The target is a RelE/StbE family addiction module toxin from Bacillota.

Target sequence: MKYKIRINPMAIADVQEIKTYIAEDNPEAAIQMGAVIYSKIENLADFPEMGVSLGAKINLKTDYRFLVCGAYLVFYKIEGEFVSVYRILNGARDYLTVLFSEESSEN

Starting nanobody, numbered sequentially along the chain: EVQLVESGGGLVQPGRSLTLSCAASGSISSTDIMGWYRQAPGKQRELVAAILDDATYYADSVKGRFTISRDNAKNSIYLQMNSLRPEDTALYYCARWEFTGTIKLYWGQGTQVTVSS

Structure prediction before any mutation:
């Protein structure tokens, strides 16, 4: 049975920011990166557990998983019948601060 | 096929408000994101605001001034734009991300917002 994909609006904004950044140097590469990111997300409908467990990686209690897409990490959770994509961030960035700030504000 | 029709643009003075509306014809999935892009003369199109259920995004340049909302019964979204500035002048596009096997982005024709004395 396929999972339903839902993408947080902030993750859509993340893709747009990535494309804008890359397009300053290489507009064609920006288009390709956007397409690759979305294609990898689409695969989660069939294979939701294919990403790396963030909790196991950093020894922290969290349900986040991530996909690697070039320099970028696609952060998501498996939530009932959904795969929920939350953020798409550069792996060299302080993504832990970004991710866990959002969890605080949801309370 | 879903079509997006924007309305509510116009010429307004700085400091005033406008409300943009976008009506979608056809069915909108509960997993679809809707939002607003804008394009100012000579600039790249930028994402202004987006919404999925209660989750929202706003560009830094509009936070605190713009509010996106959604009425699922009417298949519509709205952008309340307060404290308008000349730099908000742009063609505003309604956008929809559809998630039905592939991810597709749909655009409306746009509605012009001009903020000038």
């Amino acid at each position: 049975m396929k999972y339903k994909i839902r993408i947080n609006p902030m993750a859509i904004a993340d893709v747009q920011e990535i494309k804008t950044y890359i397009a300053e140097d290489n507009p064609e590469a920006a288009i390709q990166m956007g397409a690759v990111i979305y294609s990898k997300i689409e695969n989660l409908a069939d294979f939701p557990e294919m990403g790396v467990s963030l909790g196991a990686k950093i020894n922290l209690k969290t349900d986040y998983r991530f996909l690697v897409c070039g320099a970028y990490l696609v952060f998501y959770k498996i939530e009932g019948e959904f795969v929920s994509v939350y953020r798409i961030l550069n792996g060299a960035r302080d993504y832990l601060t970004v991710l866990f700030s959002e969890e605080s504000s949801e309370n | 096929e879903v079509q997006l029709v924007e309305s509510g643009g116009g010429l307004v003075q700085p400091g005033r408000s406008l409300t943009l509306s976008c009506a979608a014809s056809g069915s909108i999935s509960s997993t679809d994101i809707m939002g607003w892009y804008r394009q100012a003369p000579g600039k790249q199109r930028e994402l202004v605001a987006a919404i999925l259920d209660d989750a929202t995004y706003y560009a830094d340049s509009v936070k605190g001034r713009f509010t996106i909302s959604r009425d699922n019964a009417k298949n519509s979204i709205y952008l309340q734009m307060n404290s308008l500035r000349p730099e908000d002048t742009a063609l505003y596009y309604c956008a929809r991300w559809e998630f039905t096997g592939t991810i597709k982005l749909y655009w409306g024709q746009g509605t012009q917002v001009t903020v000038s004395s």

All structures and binding outcomes here are computed rather than measured.

## L52N in CDR2

The binder receives the mutation L52N, and the predicted outcome is an improvement in binding. Leucine and asparagine both rest against the target's P9, while elsewhere the binder's T31 loses touch with target R6. These contacts don't explain the gain, though the site may prefer a small amide to a hydrocarbon. N52 is carried forward.

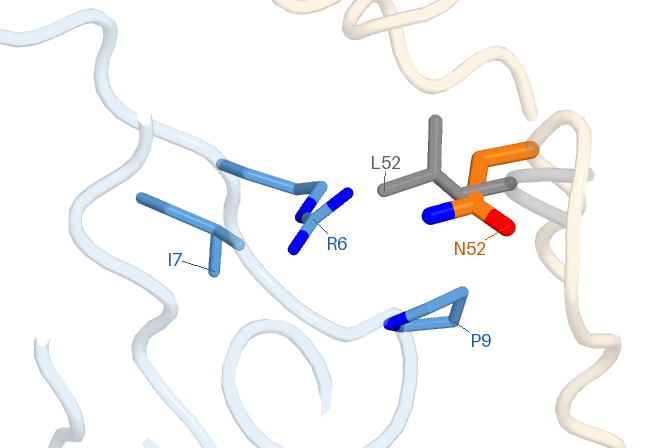
L52N beside target R6, I7 and P9, with the old side chain in gray, the new one in orange and target residues in blue. The close-ups each come from a single predicted structure, whose polar contacts are dashed; the description keeps to bonds found in a majority of the models.

## W97V in CDR3

For the W97V variant, the predicted affinity falls sharply. The tryptophan lies against the target's I12 and hydrogen bonds to its Y38, whereas valine hardly reaches I12 and has no side-chain donor. The binder's F99 also shifts from target I7 to E42 and A45, and binder Y37 loses its hydrogen bond to target Q16. The large indole probably helps seat its neighbors, and W97 stays.

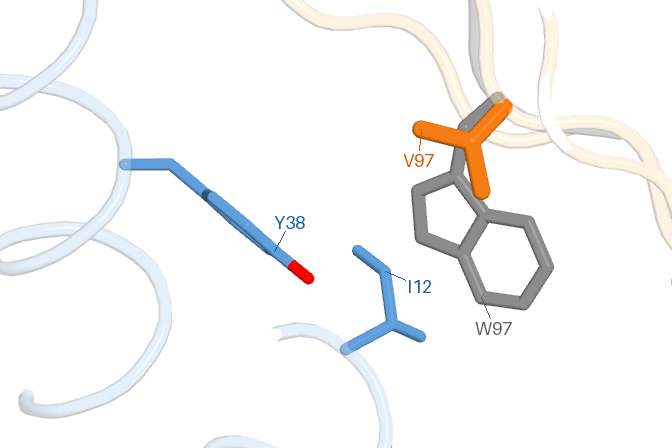
W97V with target I12 and Y38.

## I103L in CDR3

Introducing I103L into the binder greatly decreases its modelled affinity. Isoleucine sits against Y38 and E42 on a target helix, and its backbone hydrogen bonds to E42. Leucine keeps only Y38, and the binder's neighboring T102 comes away from E42 too. Since the two side chains are isomers, the likely issue is shape: moving the branch outward by one carbon may change how the loop meets the helix. I103 is retained.

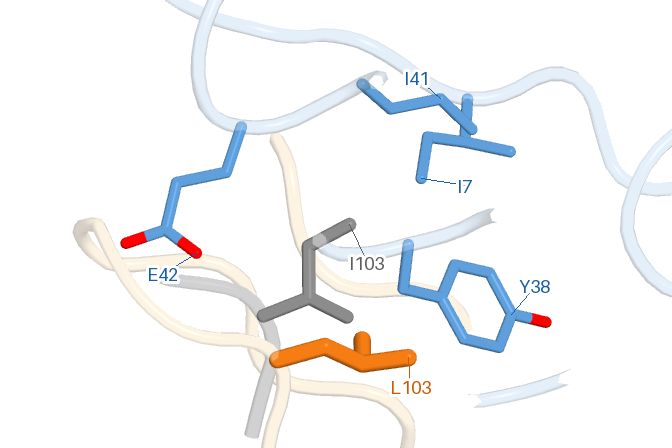
I103L among target I7, Y38, I41 and E42.

## I33Y in CDR1

I33Y is predicted to weaken binding severely. The isoleucine nestles against the target's I7 and I12, a good match of aliphatic side chains. With tyrosine, the binder cannot be placed reliably on the target, so there are no new contacts to read. The ring may simply be too large for the space, and the mutation is dropped.

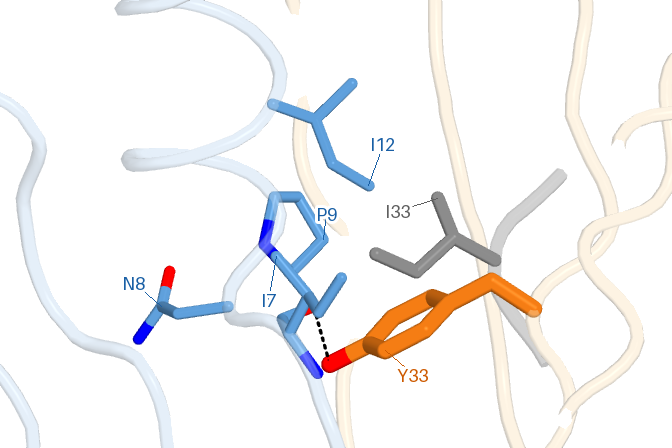
I33Y near target I7, N8, P9 and I12.

## T102K in CDR3

The binder is changed by T102K, and the computed outcome is better binding. Threonine already touches the target's E42, and lysine keeps that partner. A positive charge near the glutamate plausibly adds attraction, although no specific salt bridge is evident. K102 joins N52 in the best design so far.

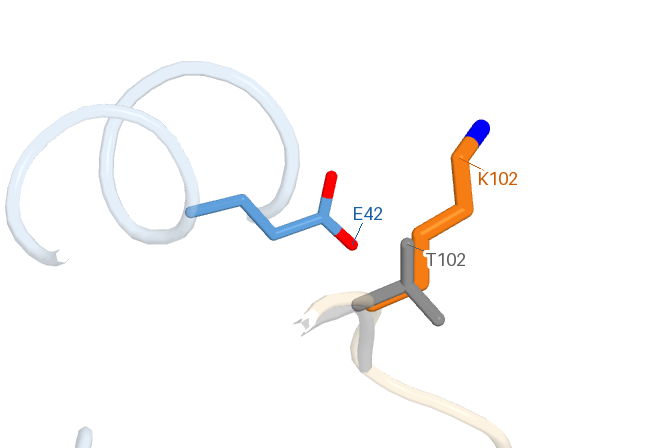
T102K next to target E42.

## L105W in CDR3

For the L105W variant, the predicted affinity declines. Leucine has no consistent contact with the target, while tryptophan reaches the target's Y38. That added contact doesn't account for the decline, but it shows that touching more of the target need not help. L105 stays.

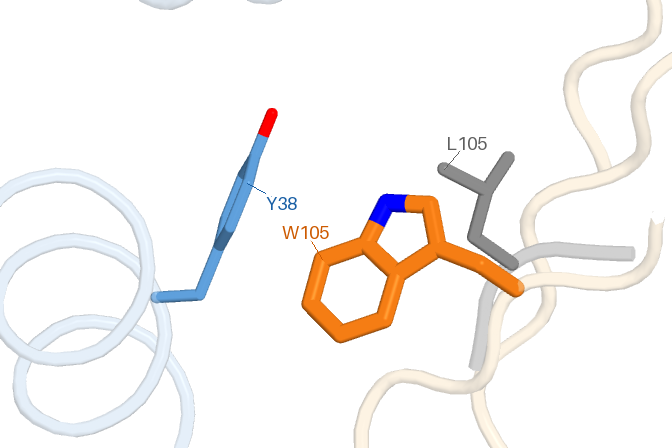
L105W alongside target Y38.

## I33W, A55W, Y57W and K102H

Introducing I33W, A55W, Y57W and K102H together sharply decreases the expected affinity. In the best design so far, binder residues I33, A55 and Y57 converge on the target's P9, and K102 meets the target's E42. The variant has no dependable binding pose. Three tryptophans may overcrowd the proline, and histidine gives up most of lysine's charge, but the effects cannot be separated. None is kept.

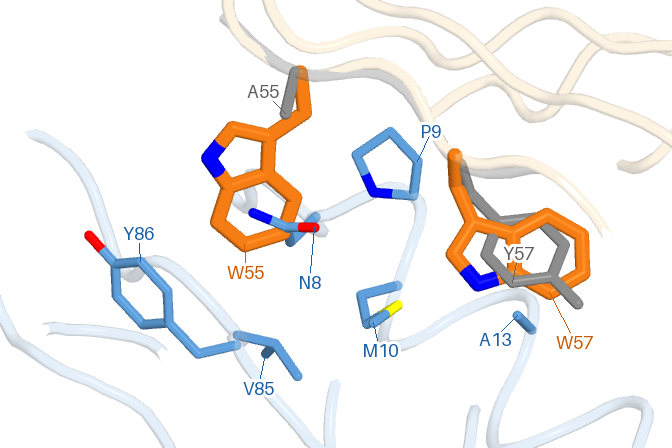
A55W and Y57W laid onto the earlier design's pose, near target N8, P9, M10, A13 and Y86.

## I33T in CDR1

I33T has essentially no effect on predicted binding. Isoleucine contacts the target's I7, P9 and I12. The smaller threonine keeps I12 and forms a hydrogen bond to the backbone of I7, in a target strand. That bond may make up for the lost nonpolar contact. With no clear gain, I33 remains.

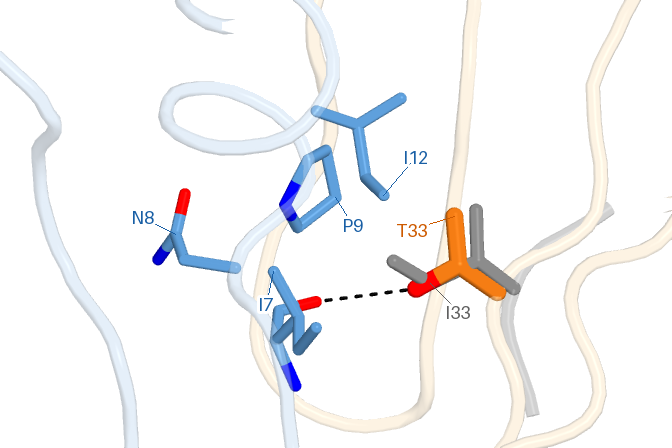
I33T with target I7, N8, P9 and I12.

## I103M in CDR3

The mutation I103M is made in the binder, and the predicted outcome is a decline in binding. Isoleucine here fits against the target's Y38, I41 and E42. Methionine holds on to Y38, and its backbone still hydrogen bonds to E42, but the close fit with I41 and E42 is gone. Keeping that bond may be why the penalty is milder than with leucine. I103 again stays.

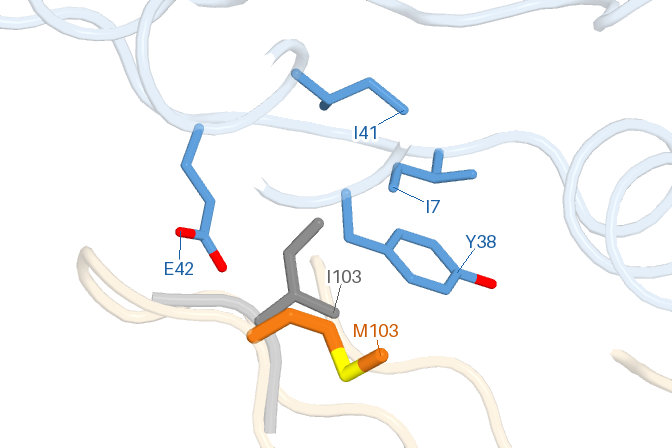
I103M amid target I7, Y38, I41 and E42.

## N52L in CDR2

For the N52L variant, the computed affinity drops steeply. This restores the starting leucine, now in the presence of the binder's K102. Either residue leans on the target's P9, so once more the contacts offer no explanation. The preference for asparagine nevertheless appears in both directions of the swap, and N52 is kept.

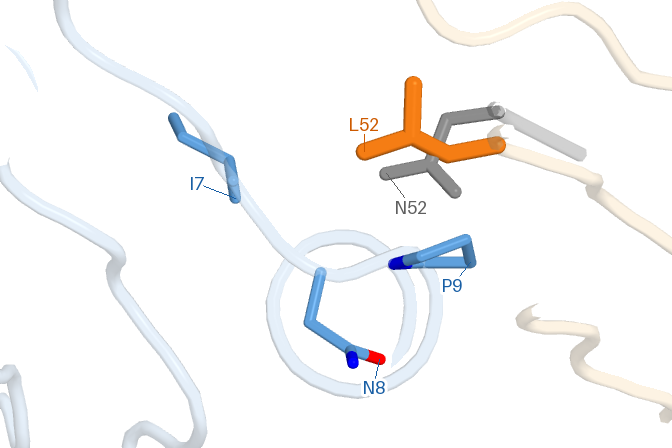
N52L beside target I7, N8 and P9.

## I33L in CDR1

Introducing I33L leaves the binder's predicted affinity about the same. Leucine maintains contact with the target's P9 and I12 but lets go of I7. Taken with threonine and tyrosine, this suggests that position 33 accepts different shapes provided they are modest in size. The best design so far keeps I33.

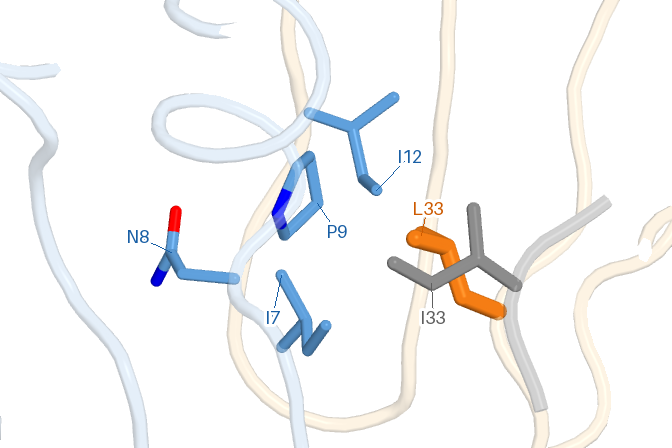
I33L facing target I7, N8, P9 and I12.

## A50I, T56I, F99K and K102R

Together, A50I, T56I, F99K and K102R greatly weaken modelled binding. Beforehand, the binder's A50 and T56 only graze target P9, its F99 covers target I5 and I7, and its K102 adjoins target E42. Afterward, no trustworthy arrangement of the complex emerges. Putting a charge where a phenyl ring met two isoleucines is a reasonable suspect, but F99K is not tested alone. The set is discarded.

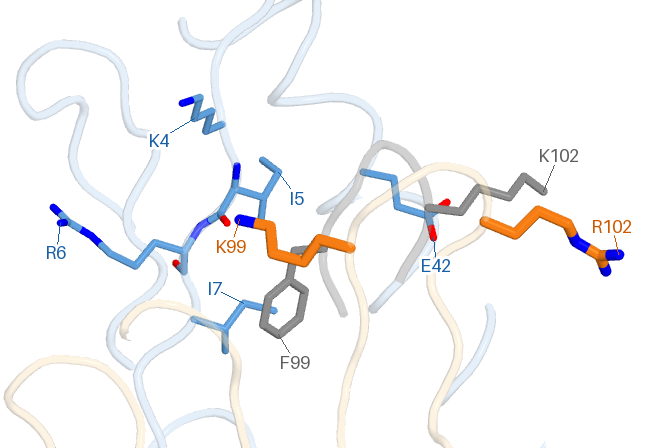
F99K and K102R superimposed on the earlier design's pose, with target K4, I5, R6, I7 and E42.

## T31V, A50W, W97L and G101Y

The binder takes on T31V, A50W, W97L and G101Y, and the predicted outcome is a large decline. Its T31 normally contacts target R6 and F82, and its W97 contacts target I12, while its A50 and G101 just brush the target's P9 and E42, respectively. The variant's placement is too uncertain to interpret. Losing the indole could hurt, as with W97V, but so could large rings at two formerly tiny residues. None carries forward.

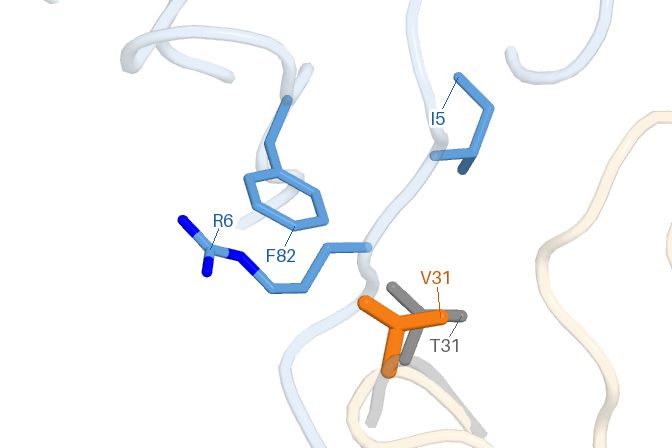
T31V laid onto the earlier design's pose, near target I5, R6 and F82.

## N52W in CDR2

For the N52W variant, the expected affinity falls a long way. Asparagine fits beside the target's P9, but with tryptophan the binder finds no convincing position. The indole may be too bulky here. Since leucine also does worse than asparagine, polarity probably matters as well as size, and N52 remains.

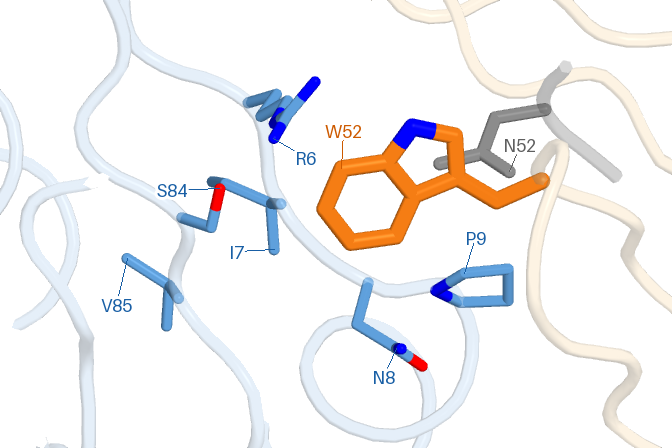
N52W with target R6, I7, N8, P9, S84 and V85.

## I51L, N52D, A55L and F99Y

Introducing I51L, N52D, A55L and F99Y strongly decreases the predicted affinity. Before the change, the binder's N52 and A55 touch target P9, its I51 skims that proline, and its F99 lies over target I5 and I7. The new contacts cannot be assigned with confidence. A charge at 52, bulk at 55 or a hydroxyl in nonpolar surroundings at 99 could each be costly, but no single cause is isolated. All are dropped.

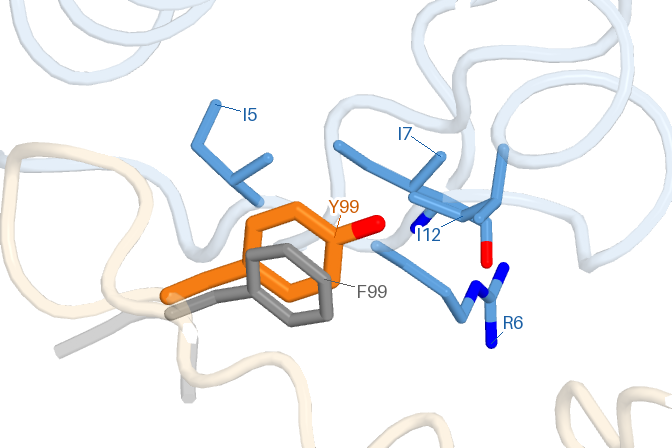
F99Y overlaid on the earlier design's pose, beside target I5, R6, I7 and I12.

## Y57G in CDR2

Y57G weakens computed binding by a wide margin. The tyrosine spreads across P9, M10 and A13 at the start of a target helix, and the glycine variant has no well-defined pose. Removing the ring presumably leaves this nonpolar patch uncovered, and glycine may also loosen the binder's backbone. Y57 stays.

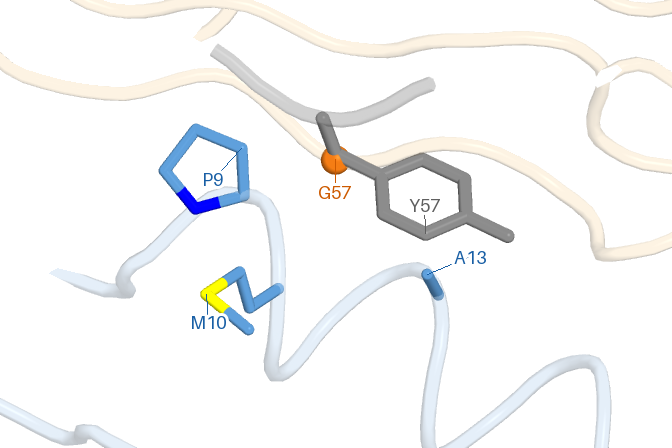
Y57G opposite target P9, M10 and A13.

## D54N, A55G, G101A and K102R

The binder receives D54N, A55G, G101A and K102R, and the predicted outcome is an improvement. Where D54 scarcely reaches the target's R6, N54 settles against target R6 and Y86, and its backbone hydrogen bonds to target N8. The binder's G55 only skims target N8 and P9, giving up alanine's firmer contact with the proline. In CDR3, A101 loses glycine's faint contact with target E42, while R102 meets that glutamate as lysine did.

The new interactions center on position 54, and a flexible glycine next door may help the loop reach them. Still, no mutation can be credited alone, and all four enter the best design so far.

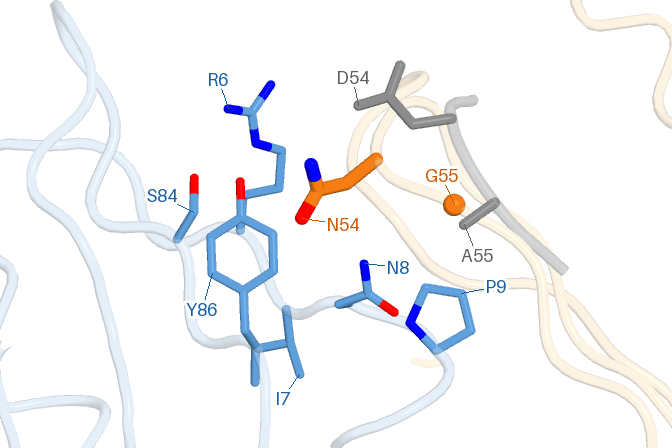
D54N and A55G near target R6, I7, N8, P9, S84 and Y86.

## N52L alongside N54 and G55

For the N52L variant of this design, the modelled affinity declines sharply. The binder's N52 now hydrogen bonds to the backbone of target I7 as well as touching P9. Leucine's side chain cannot make such a bond, and the variant's pose is unresolved. This offers a chemical reason to prefer asparagine, though perhaps a partial one, since leucine fares worse even in designs where the bond is not seen. N52 is retained.

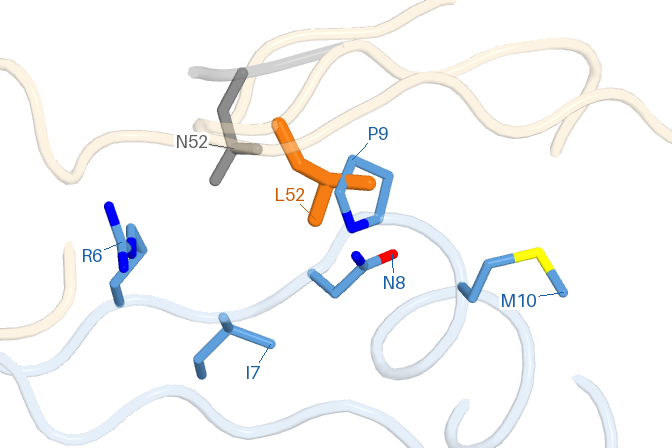
N52L laid onto the earlier design's pose, with target R6 through M10.

## I33T, N54Q, G55P and T56R

Introducing I33T, N54Q, G55P and T56R decreases the predicted affinity. The binder's T33 again trades close contact with target I7 and P9 for a hydrogen bond to the I7 backbone, while keeping I12. Its Q54 touches target R6 and N8 and bonds to the N8 backbone, but loses Y86. Its P55 reaches target E106, and its R56, like the threonine before it, only grazes the target.

Because I33T alone is neutral in an earlier design, the cost more likely lies in CDR2, perhaps in the longer amide or the rigid proline. These mutations are not kept.

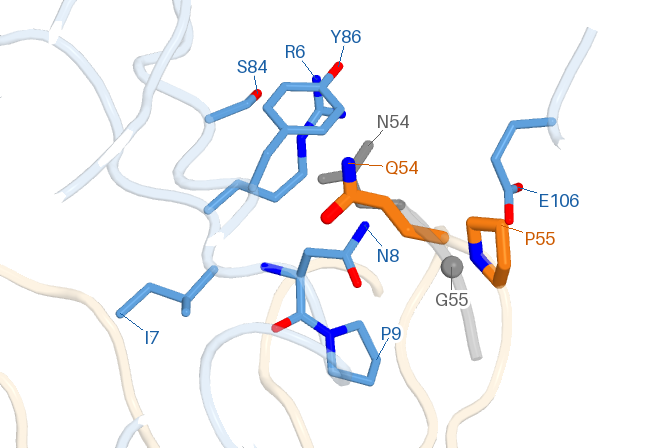
N54Q and G55P with target R6, N8, P9, Y86 and E106.

## The resulting design

The best design overall carries L52N, D54N, A55G, G101A and T102R, the last by way of lysine. It is predicted to bind far better than the starting nanobody, with moderate confidence in the modelled interface.

Final sequence: EVQLVESGGGLVQPGRSLTLSCAASGSISSTDIMGWYRQAPGKQRELVAAINDNGTYYADSVKGRFTISRDNAKNSIYLQMNSLRPEDTALYYCARWEFTARIKLYWGQGTQVTVSS

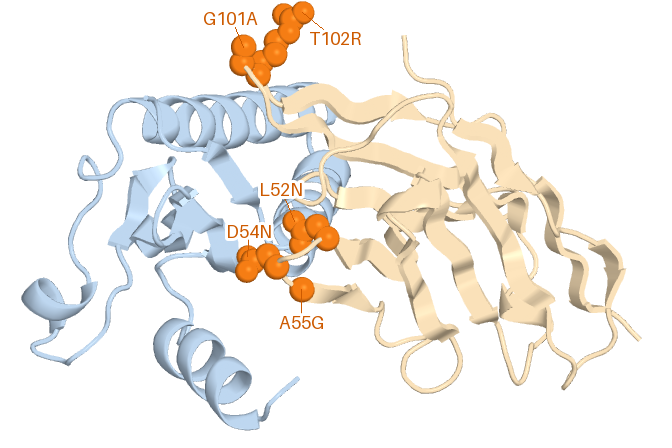
The whole final complex, with the target in pale blue, the binder in pale orange and side chains that differ from the start as orange spheres.

## What this target wants from a binder

The predictions favor well-fitted nonpolar contact at the heart of the interface. That means the binder's Y57 over target P9, M10 and A13, its W97 against target I12, and its I103 against target Y38, I41 and E42, with a backbone hydrogen bond to E42. Replacing either aromatic with a small residue is very costly, and neither leucine nor methionine matches the isoleucine. Binder position 33, facing target I7, P9 and I12, is more forgiving, with isoleucine, leucine and threonine about equal.

Around this core, the predictions favor particular polar residues. Asparagine is the best residue tried at binder position 52, where it can bond to the target's I7 backbone. A positive side chain at 102 suits target E42, with lysine helping alone and arginine accepted within a group. The binder's N54, against target R6, N8 and Y86, is supported only together with G55, A101 and R102.

The modelled interface also uses binder F99 at target I7, binder T31 at target R6 and F82, and framework residues Y37 and L47 at target Q16 and A13, respectively. None of these is mutated alone, so their requirements remain open.

The predictions argue against tyrosine at binder position 33, leucine or tryptophan at 52, and tryptophan at 105. Combinations that add bulky hydrophobic residues around the target's P9 also fare poorly. What they favor is keeping the existing aromatics and I103, with compact residues at CDR2 positions 52, 54 and 55 and a positive charge beside the target's E42.